A Nanobody Against SdhE, Put to the Question

The target is the FAD assembly factor SdhE from Alphaproteobacteria.

Target sequence, numbered sequentially: MNATNALEIRRKRLMFRSAYRGMKELDLVIGAFSQAYVQGFDADALREYEAILDVPDSDLMDWLCGRSPVPAAMDTPTMRLLMNFDYVKTLR

Starting nanobody, also numbered sequentially: QVQLQESGGGLVQPGGSLRLSCAASGSISSLNSMGWYRQAPGKQREQVATILRVGLPLYADSVKGRFTISRDNAKNTVYLQMNSLKPEDTAVYYCNAGKQINPYSVSESWGQGTQVTVSS

Co-folded model of the target and the binder:
């Protein structure tokens, strides 16, 4: 499998995960974000995004709505893009 | 669904140390996350430390530098080393694990909790 095919397979997997997190509020927001951006992500952004999707739903929701700060370890370009997404800004 | 069992809680004096263990009923290498949350009487449950699948540890500001999360995939166990304990750390500590079980659902499992009391 060449690098382009591997990257595209990873993009599709992460878009699928974005739509099926099991929390309805997050499904709507993360689903919309992924459709807007994930197809354009390079390998670094996809790695950052996978870490975001691995965060427990309640912790992620706390960050998105401003109830808790984003930890320094998660303060990546991809996390900043998510925090500034129009739908996410409406949660605050 | 993975079953979680905490151990290692107890009574300790301020400045002391404890090591919590969370044994899982199955392989932890494929879990999306494992971590520790705590709840003191009259307060909301709060995140303490989480280790993501890629190995990245996340800590609450209140414990950073004092607590260390680690995992042993061979033993299917996650540890929380708690140093320089303060009375404010007194709480029931819960182990948590997140796992995607199929393309359409995510399973989250909780342990039953272990009491940590920091008192002179």
């Amino acid at each position: 499998m060449n690098a382009t095919n591997a990257l595209e397979i990873r993009r599709k997997r992460l878009m699928f995960r974005s739509a099926y997190r099991g929390m309805k509020e997050l499904d709507l927001v993360i689903g919309a974000f992924s459709q807007a951006y994930v197809q354009g992500f390079d390998a670094d952004a996809l790695r950052e995004y996978e870490a975001i999707l691995d965060v427990p739903d309640s912790d992620l929701m706390d960050w998105l709505c401003g109830r808790s700060p984003v930890p320094a370890a998660m303060d990546t370009p991809t996390m900043r893009l998510l925090m500034n997404f129009d739908y996410v800004k409406t949660l605050r | 669904q993975v079953q979680l069992q905490e151990s290692g809680g107890g009574l300790v004096q301020p400045g002391g140390s404890l090591r919590l263990s969370c044994a899982a009923s199955g392989s932890i290498s494929s879990l999306n996350s494992m971590g520790w949350y705590r709840q003191a009487p009259g307060k909301q449950r709060e995140q303490v430390a989480t280790i993501l699948r890629v190995g990245l540890p996340l800590y609450a500001d209140s414990v950073k530098g004092r607590f260390t999360i680690s995992r042993d995939n061979a033993k299917n166990t996650v540890y929380l080393q708690m140093n320089s304990l303060k009375p404010e750390d007194t709480a029931v500590y819960y182990c948590n694990a997140g796992k995607q079980i199929n393309p359409y659902s995510v399973s989250e499992s909780w342990g039953q909790g272990t009491q940590v009391t920091v008192s002179s």

Nobody has measured binding here; every structure and every outcome below is computed by a structure prediction model.

1. Does N32→K + K99→R + Y104→M cost us anything in binding to the target? Yes, predicted binding falls a long way, and the parent stays as the starting nanobody. In that parent, N32 in CDR1 hydrogen-bonds to the target's D54 and lies against it, while K99 and Y104 in CDR3 have no steady contact. The mutant settles into no reliable pose. Lysine's positive charge ought to suit D54, so the contacts don't tell us which substitution does the harm.

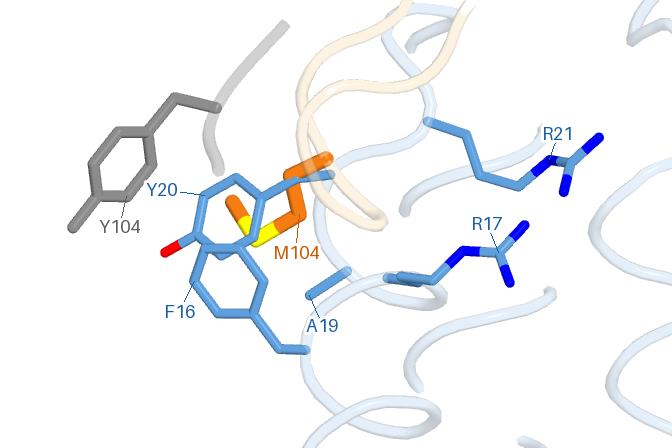
Y104→M near the target's F16, R17 and Y20, laid onto the parent's pose; old side chain gray, new one orange, target residues blue. In every panel, a dashed line is a polar contact in that particular model; a bond that most other predictions lack is treated as absent in the text.

2. Would T50→Y + R53→A + N96→A disrupt binding to the target? Yes, the model expects severe disruption, and the parent is unchanged. Before the change, the binder's T50 in CDR2 rests on the target's P56, R53 forms salt bridges with the target's E50 and D54, and N96 in CDR3 only grazes P56. Afterwards no pose can be trusted. A likely reason is charge: alanine at 53 has none to offer those two acids. Still, three substitutions came together.

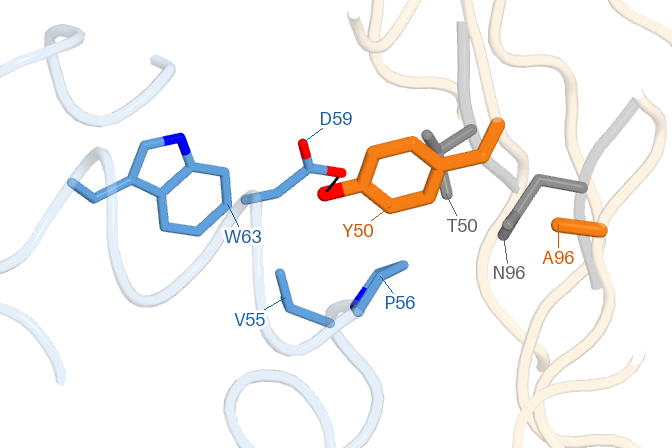
T50→Y and N96→A, with the target's V55, P56, D59 and W63.

3. Could you possibly give me your verdict on N32→I + R53→A + L56→R + Y104→W: a help, a hindrance, or neither for binding the target? A hindrance, and a large one by prediction; we keep the same parent. Its N32 and R53 both engage the target's D54, R53 also reaches E50, and L56 in CDR2 sits against A73. Y104 holds nothing steadily. The mutant has no dependable pose. Perhaps losing the positive charge at 53 matters again, though the set can't prove it.

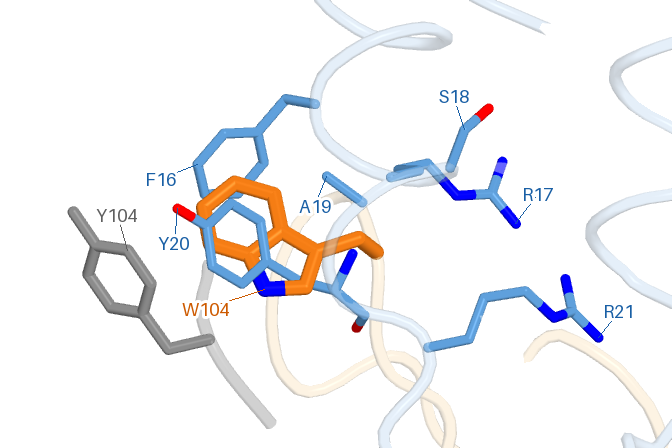
Y104→W, laid onto the parent's pose, with the target's F16, R17 and Y20.

4. Does S33→K + L56→A + Y104→L + E108→W undermine what the parent already does well against the target? Yes, the prediction has it badly undermined, and the parent stands. There, S33 in CDR1 rests on the target's P56 and L56 on A73; in CDR3, E108 merely brushes P56 and Y104 has no lasting partner. The model finds no convincing placement for the mutant. Alanine may be too small to replace leucine against A73, but any of the four could be to blame.

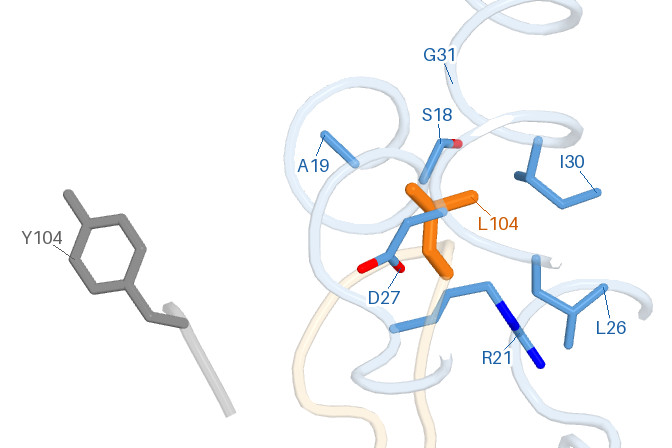
Y104→L, laid onto the parent's pose, with the target's A19, R21, L26 and I30.

5. Would N32→L + P103→K + Y104→V tighten or loosen the grip on the target? Loosen it, the model predicts, clearly but less drastically than in the mutants so far. The parent carries on. Of the three positions, only N32 has a steady contact in the parent, its hydrogen bond to the target's D54; P103 and Y104 in CDR3 have none. The mutant's pose is too uncertain to read. Leucine is nonpolar, probably a poor neighbor for a charged aspartate, but the two CDR3 substitutions may share the blame.

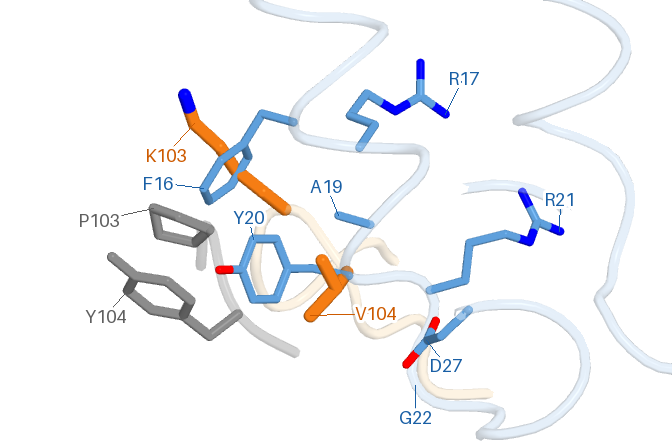
P103→K and Y104→V, laid onto the parent's pose, with the target's F16, R17, Y20 and R21.

6. Does L52→F leave the binding affinity of the binder intact? No, predicted affinity drops sharply, and the parent remains. This time one substitution stands alone, so the effect belongs to it. The binder's L52, in the middle of CDR2, nestles against the target's A51, D54 and V55. With phenylalanine there, no trustworthy pose emerges. The likely trouble is size: a bulky aromatic ring has to go where a smaller side chain sat.

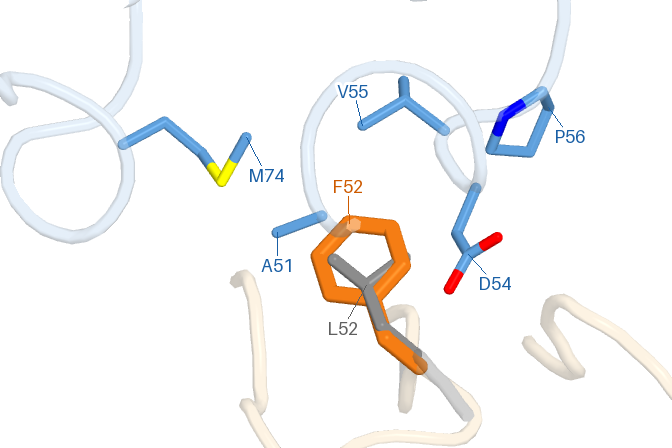
L52→F, laid onto the parent's pose, with the target's A51, D54, V55 and M74.

7. Does L52→I + V54→S + I101→E + Y104→M cost us anything in binding to the target? No, it is predicted to gain binding, and this mutant becomes the parent. I52 keeps all of L52's contacts, with the target's A51, D54 and V55. Neither S54 in CDR2 nor E101 in CDR3 finds a steady partner, but M104 now lies against F16. That nonpolar pairing may help outweigh two losses: N32's hydrogen bond to D54 and R53's salt bridge with E50. Methionine at 104 failed in other company, so it can't take sole credit.

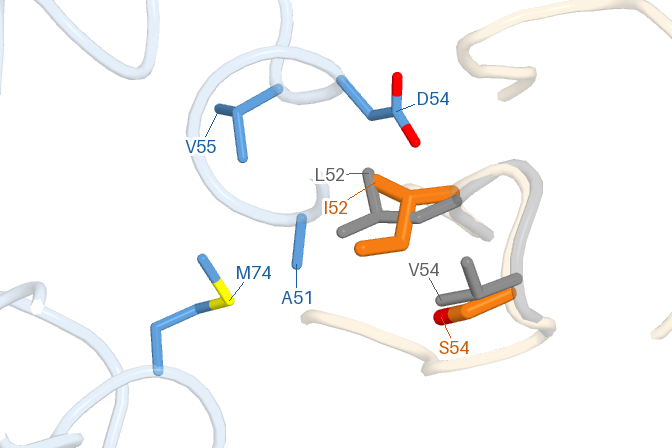
L52→I and V54→S, with the target's A51, D54, V55 and M74.

8. Would G98→R disrupt binding to the target? Yes, the model predicts a clear loss, so the parent stays. G98, in CDR3, has no steady contact there. Its replacement looks busy: R98 lies on the target's P56 and forms a salt bridge with D57, as opposite charges should. Yet the pose shifts, and the framework residue Y37 no longer rests on the target's D59. Perhaps the new charge pair doesn't repay that shift. A new contact, we see, is no guarantee of a better binder.

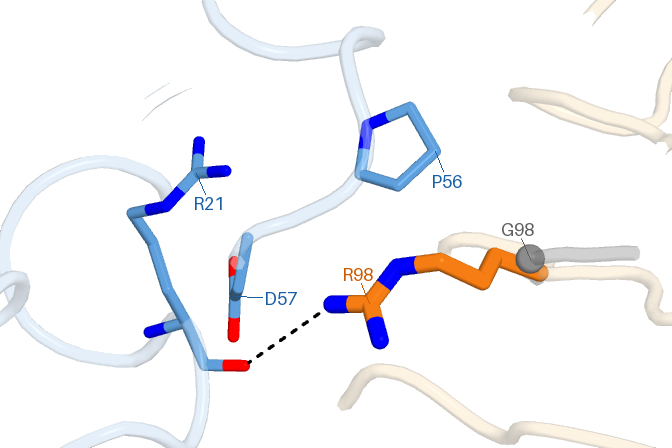
G98→R, with the target's R21, P56 and D57.

9. Could you possibly give me your verdict on N32→R + L56→V + N102→D: a help, a hindrance, or neither for binding the target? A help, by prediction, and the mutant becomes the parent. R32 keeps N32's place against the target's D54 and also lies along R17, despite the like charges. V56 stays on A73 and adds M74; D102 in CDR3 touches nothing steadily. Elsewhere, Q47 gains a hydrogen bond to D59, R53 regains its salt bridge with E50, and K99 hydrogen-bonds to the backbone of R21. S33 and Y37 lose contacts. The added polar contacts probably help, but we can't divide the credit among three substitutions.

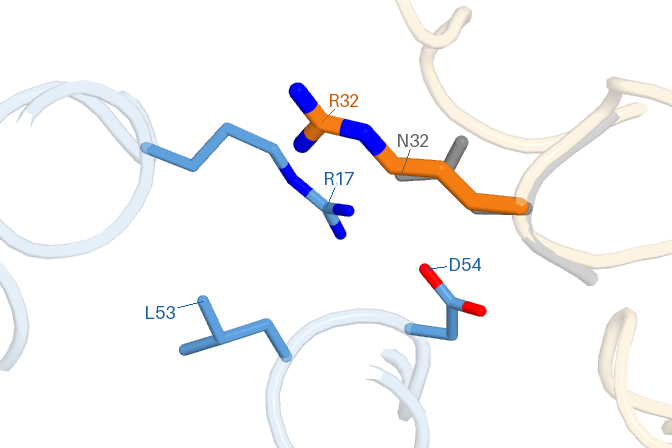
N32→R, with the target's R17, L53 and D54.

10. Does I52→L + L58→I + E101→Y undermine what the parent already does well against the target? Yes, predicted binding is plainly weaker, and the parent holds its place. L52 trades the target's A51 for M74 while keeping D54 and V55, and I58 in CDR2 still sits on W63. The larger change is in CDR3. The parent's E101 forms salt bridges with the target's R13 and R17; Y101 only skims Y20. Tyrosine lacks the negative charge those arginines favor, a plausible reason for the loss, if not a proven one.

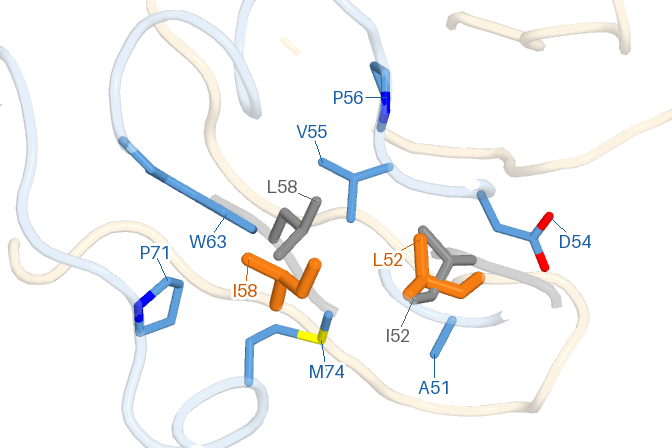
I52→L and L58→I, with the target's A51, D54, V55, W63 and M74.

11. Would R32→I + I52→T + S54→R tighten or loosen the grip on the target? Loosen it, and greatly, says the prediction; the parent stays. In it, R32 lies against the target's R17 and D54, I52 fills its place by A51, D54 and V55, and S54 just brushes A51. The mutant yields no pose worth reading. Isoleucine at 32 gives up the positive charge beside D54, which may be part of the answer, with two other substitutions in play.

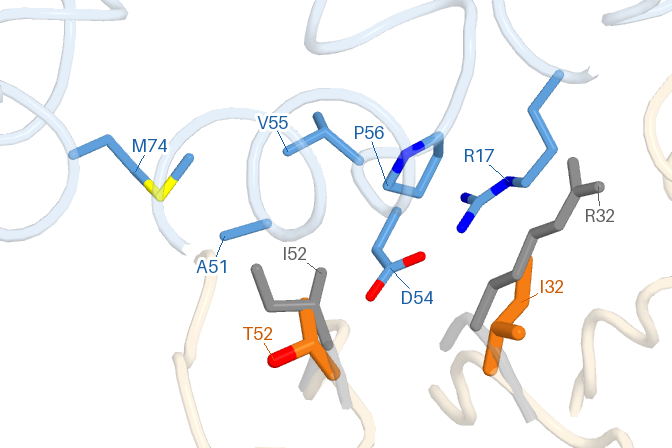
R32→I and I52→T, laid onto the parent's pose, with the target's R17, A51, D54 and V55.

12. Does I52→V + R53→F + L58→Y leave the binding affinity of the binder intact? No, the model has affinity dropping steeply, and we return to the parent. There, I52 rests against the target's A51, D54 and V55, L58 against W63, and R53 forms salt bridges with E50 and D54. The mutant's pose can't be relied on. Phenylalanine, like alanine before it, can't carry R53's charge. That is the simplest inference, though not an isolated one.

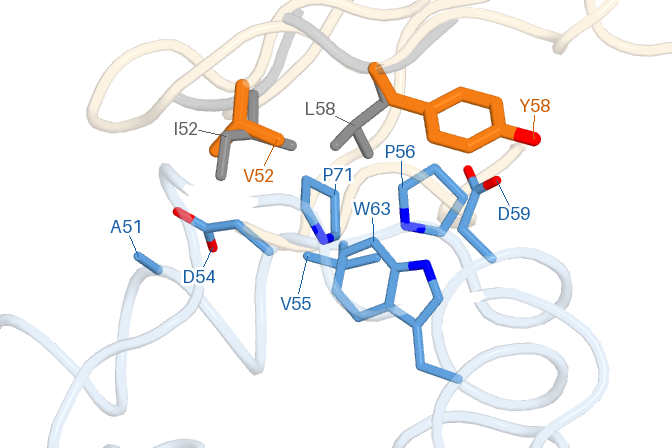
I52→V and L58→Y, laid onto the parent's pose, with the target's A51, D54, V55 and W63.

13. Does T50→P cost us anything in binding to the target? Yes, much of the predicted binding is lost, and the parent is kept. With a single substitution, there is no doubt where the effect comes from. T50 rests on the target's P56 in the parent; with proline there, the model reaches no firm pose. Proline is nonpolar and could in principle touch P56 too, so the contact alone doesn't explain the loss. Its rigid ring may not suit this stretch of CDR2.

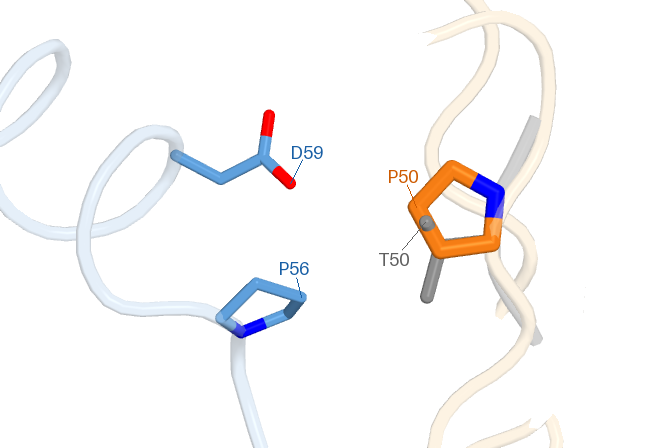
T50→P, laid onto the parent's pose, with the target's P56 and D59.

14. Would S54→A disrupt binding to the target? Yes, severely, according to the model, so the parent remains. S54 barely meets the target's A51 in the parent, and the substitution removes only a small polar group. Yet the mutant is placed quite differently: A54 lies against the target's V29, and its backbone hydrogen-bonds to the backbones of Y87 and V88. The parent's contacts don't explain so large an effect, and it is better to say so than to invent a reason.

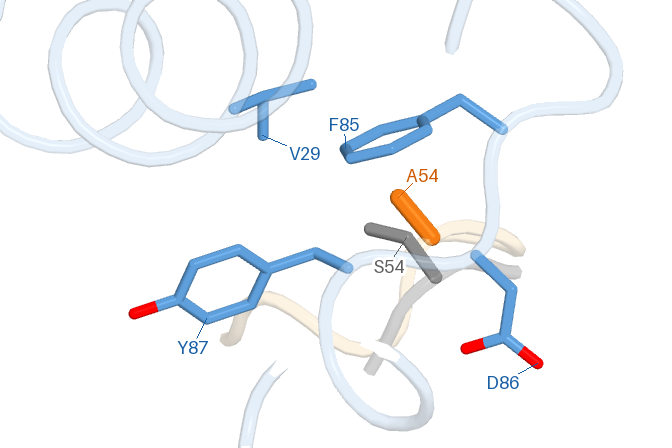
S54→A, with the parent binder laid onto the mutant's pose, and the target's V29, F85, D86 and Y87.

15. Could you possibly give me your verdict on R32→S + I52→L + K99→L: a help, a hindrance, or neither for binding the target? A hindrance, with a large predicted loss, and the parent is retained. In the parent, R32 sits by the target's D54, I52 by A51, D54 and V55, while K99 in CDR3 forms a salt bridge with D57 and hydrogen-bonds to the backbone of R21. No credible pose survives. Two positive charges facing target acids are gone, a likely cause, though leucine at 52 came along as well.

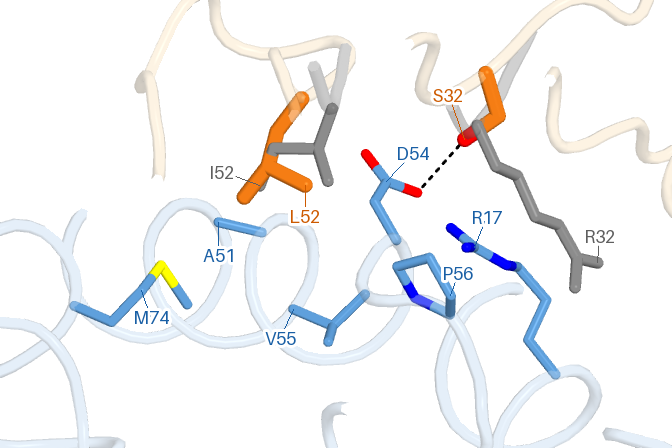
R32→S and I52→L, with the target's R17, A51, D54 and V55.

16. Does R32→K + S33→A + E101→I undermine what the parent already does well against the target? Yes, the model predicts a clear weakening, and the parent goes on unchanged. K32 does respectably: it stays on the target's D54 and hydrogen-bonds to the backbone of L53, though like charges on R17 and R21 are near. A33 rests on P56, which S33 barely met. But I101 merely lies against R17, where E101 had salt bridges with R13 and R17. Losing that negative charge probably hurts, and K99 also loses its hydrogen bond to R21's backbone.

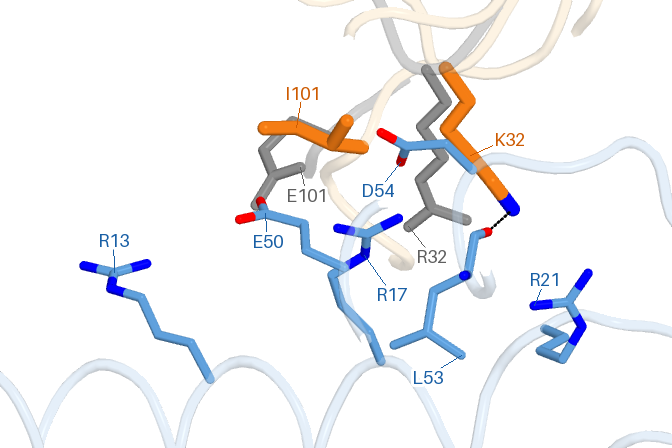
R32→K and E101→I, with the target's R13, R17, R21 and D54.

17. Would G98→R, now on a parent with R32, V56 and D102, tighten or loosen the grip on the target? Tighten it, the model predicts, and this mutant becomes the parent. Oddly, R98 itself scarcely meets the target's P56. The gains lie elsewhere: R32 hydrogen-bonds to the backbone of L53, and Q100 in CDR3 to R17. Against them, R32 no longer lies along R17, K99 loses R21's backbone, and E101 loses its salt bridge with R13. The benefit seems indirect, and the contacts don't show how arginine at 98 brings it about.

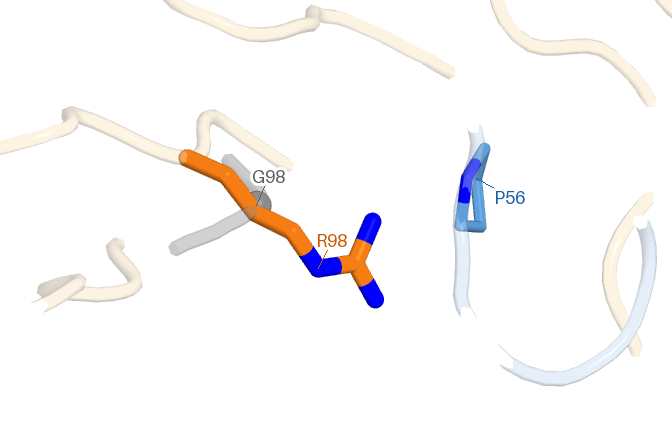
G98→R, with the target's P56.

That mutant is the best design overall, predicted to bind far better than the starting nanobody. It carries N32→R + L52→I + V54→S + L56→V + G98→R + I101→E + N102→D + Y104→M.

Final sequence: QVQLQESGGGLVQPGGSLRLSCAASGSISSLRSMGWYRQAPGKQREQVATIIRSGVPLYADSVKGRFTISRDNAKNTVYLQMNSLKPEDTAVYYCNARKQEDPMSVSESWGQGTQVTVSS

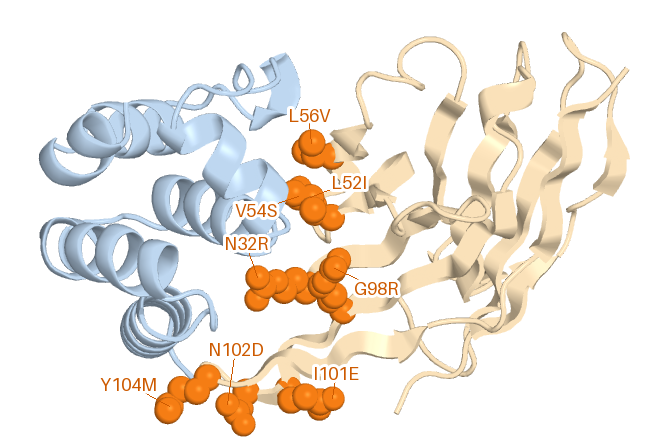
The whole final complex, target pale blue and binder pale orange, with the side chains that differ from the start as orange spheres.

So what does this target want from a binder? The predictions favor a CDR2 that matches it closely. At 53, keep arginine for the target's E50 and D54; every set that replaced it lost heavily. At 52, a compact nonpolar side chain suits A51, D54 and V55. Isoleucine serves in the final design, phenylalanine alone is very costly, and valine, threonine and a return to leucine appear only in losing sets. Keep threonine at 50, where proline alone fails badly, and serine at 54, where even alanine does, for reasons the contacts leave unclear. Valine at 56 meets A73 and M74, and leucine at 58 meets V55 and W63.

Around this core, the predictions favor arginine at 32, beside D54. Nonpolar replacements and serine fell in losing sets, and so did lysine, so positive charge alone may not be enough. In CDR3, methionine at 104 offers a nonpolar surface to F16 and Y20, though it also failed once in other company. P103 meets R13 and F16, and Q100 hydrogen-bonds to R17. Glutamate at 101 looks better than tyrosine or isoleucine near the target's arginines, but it was never tested alone. Framework Q47 adds a hydrogen bond to D59.

What should we avoid? Above all, removing the charge at 53, forcing an aromatic ring into 52, or putting proline at 50. And we should judge a substitution in its setting: G98→R is predicted to hurt one parent and help another.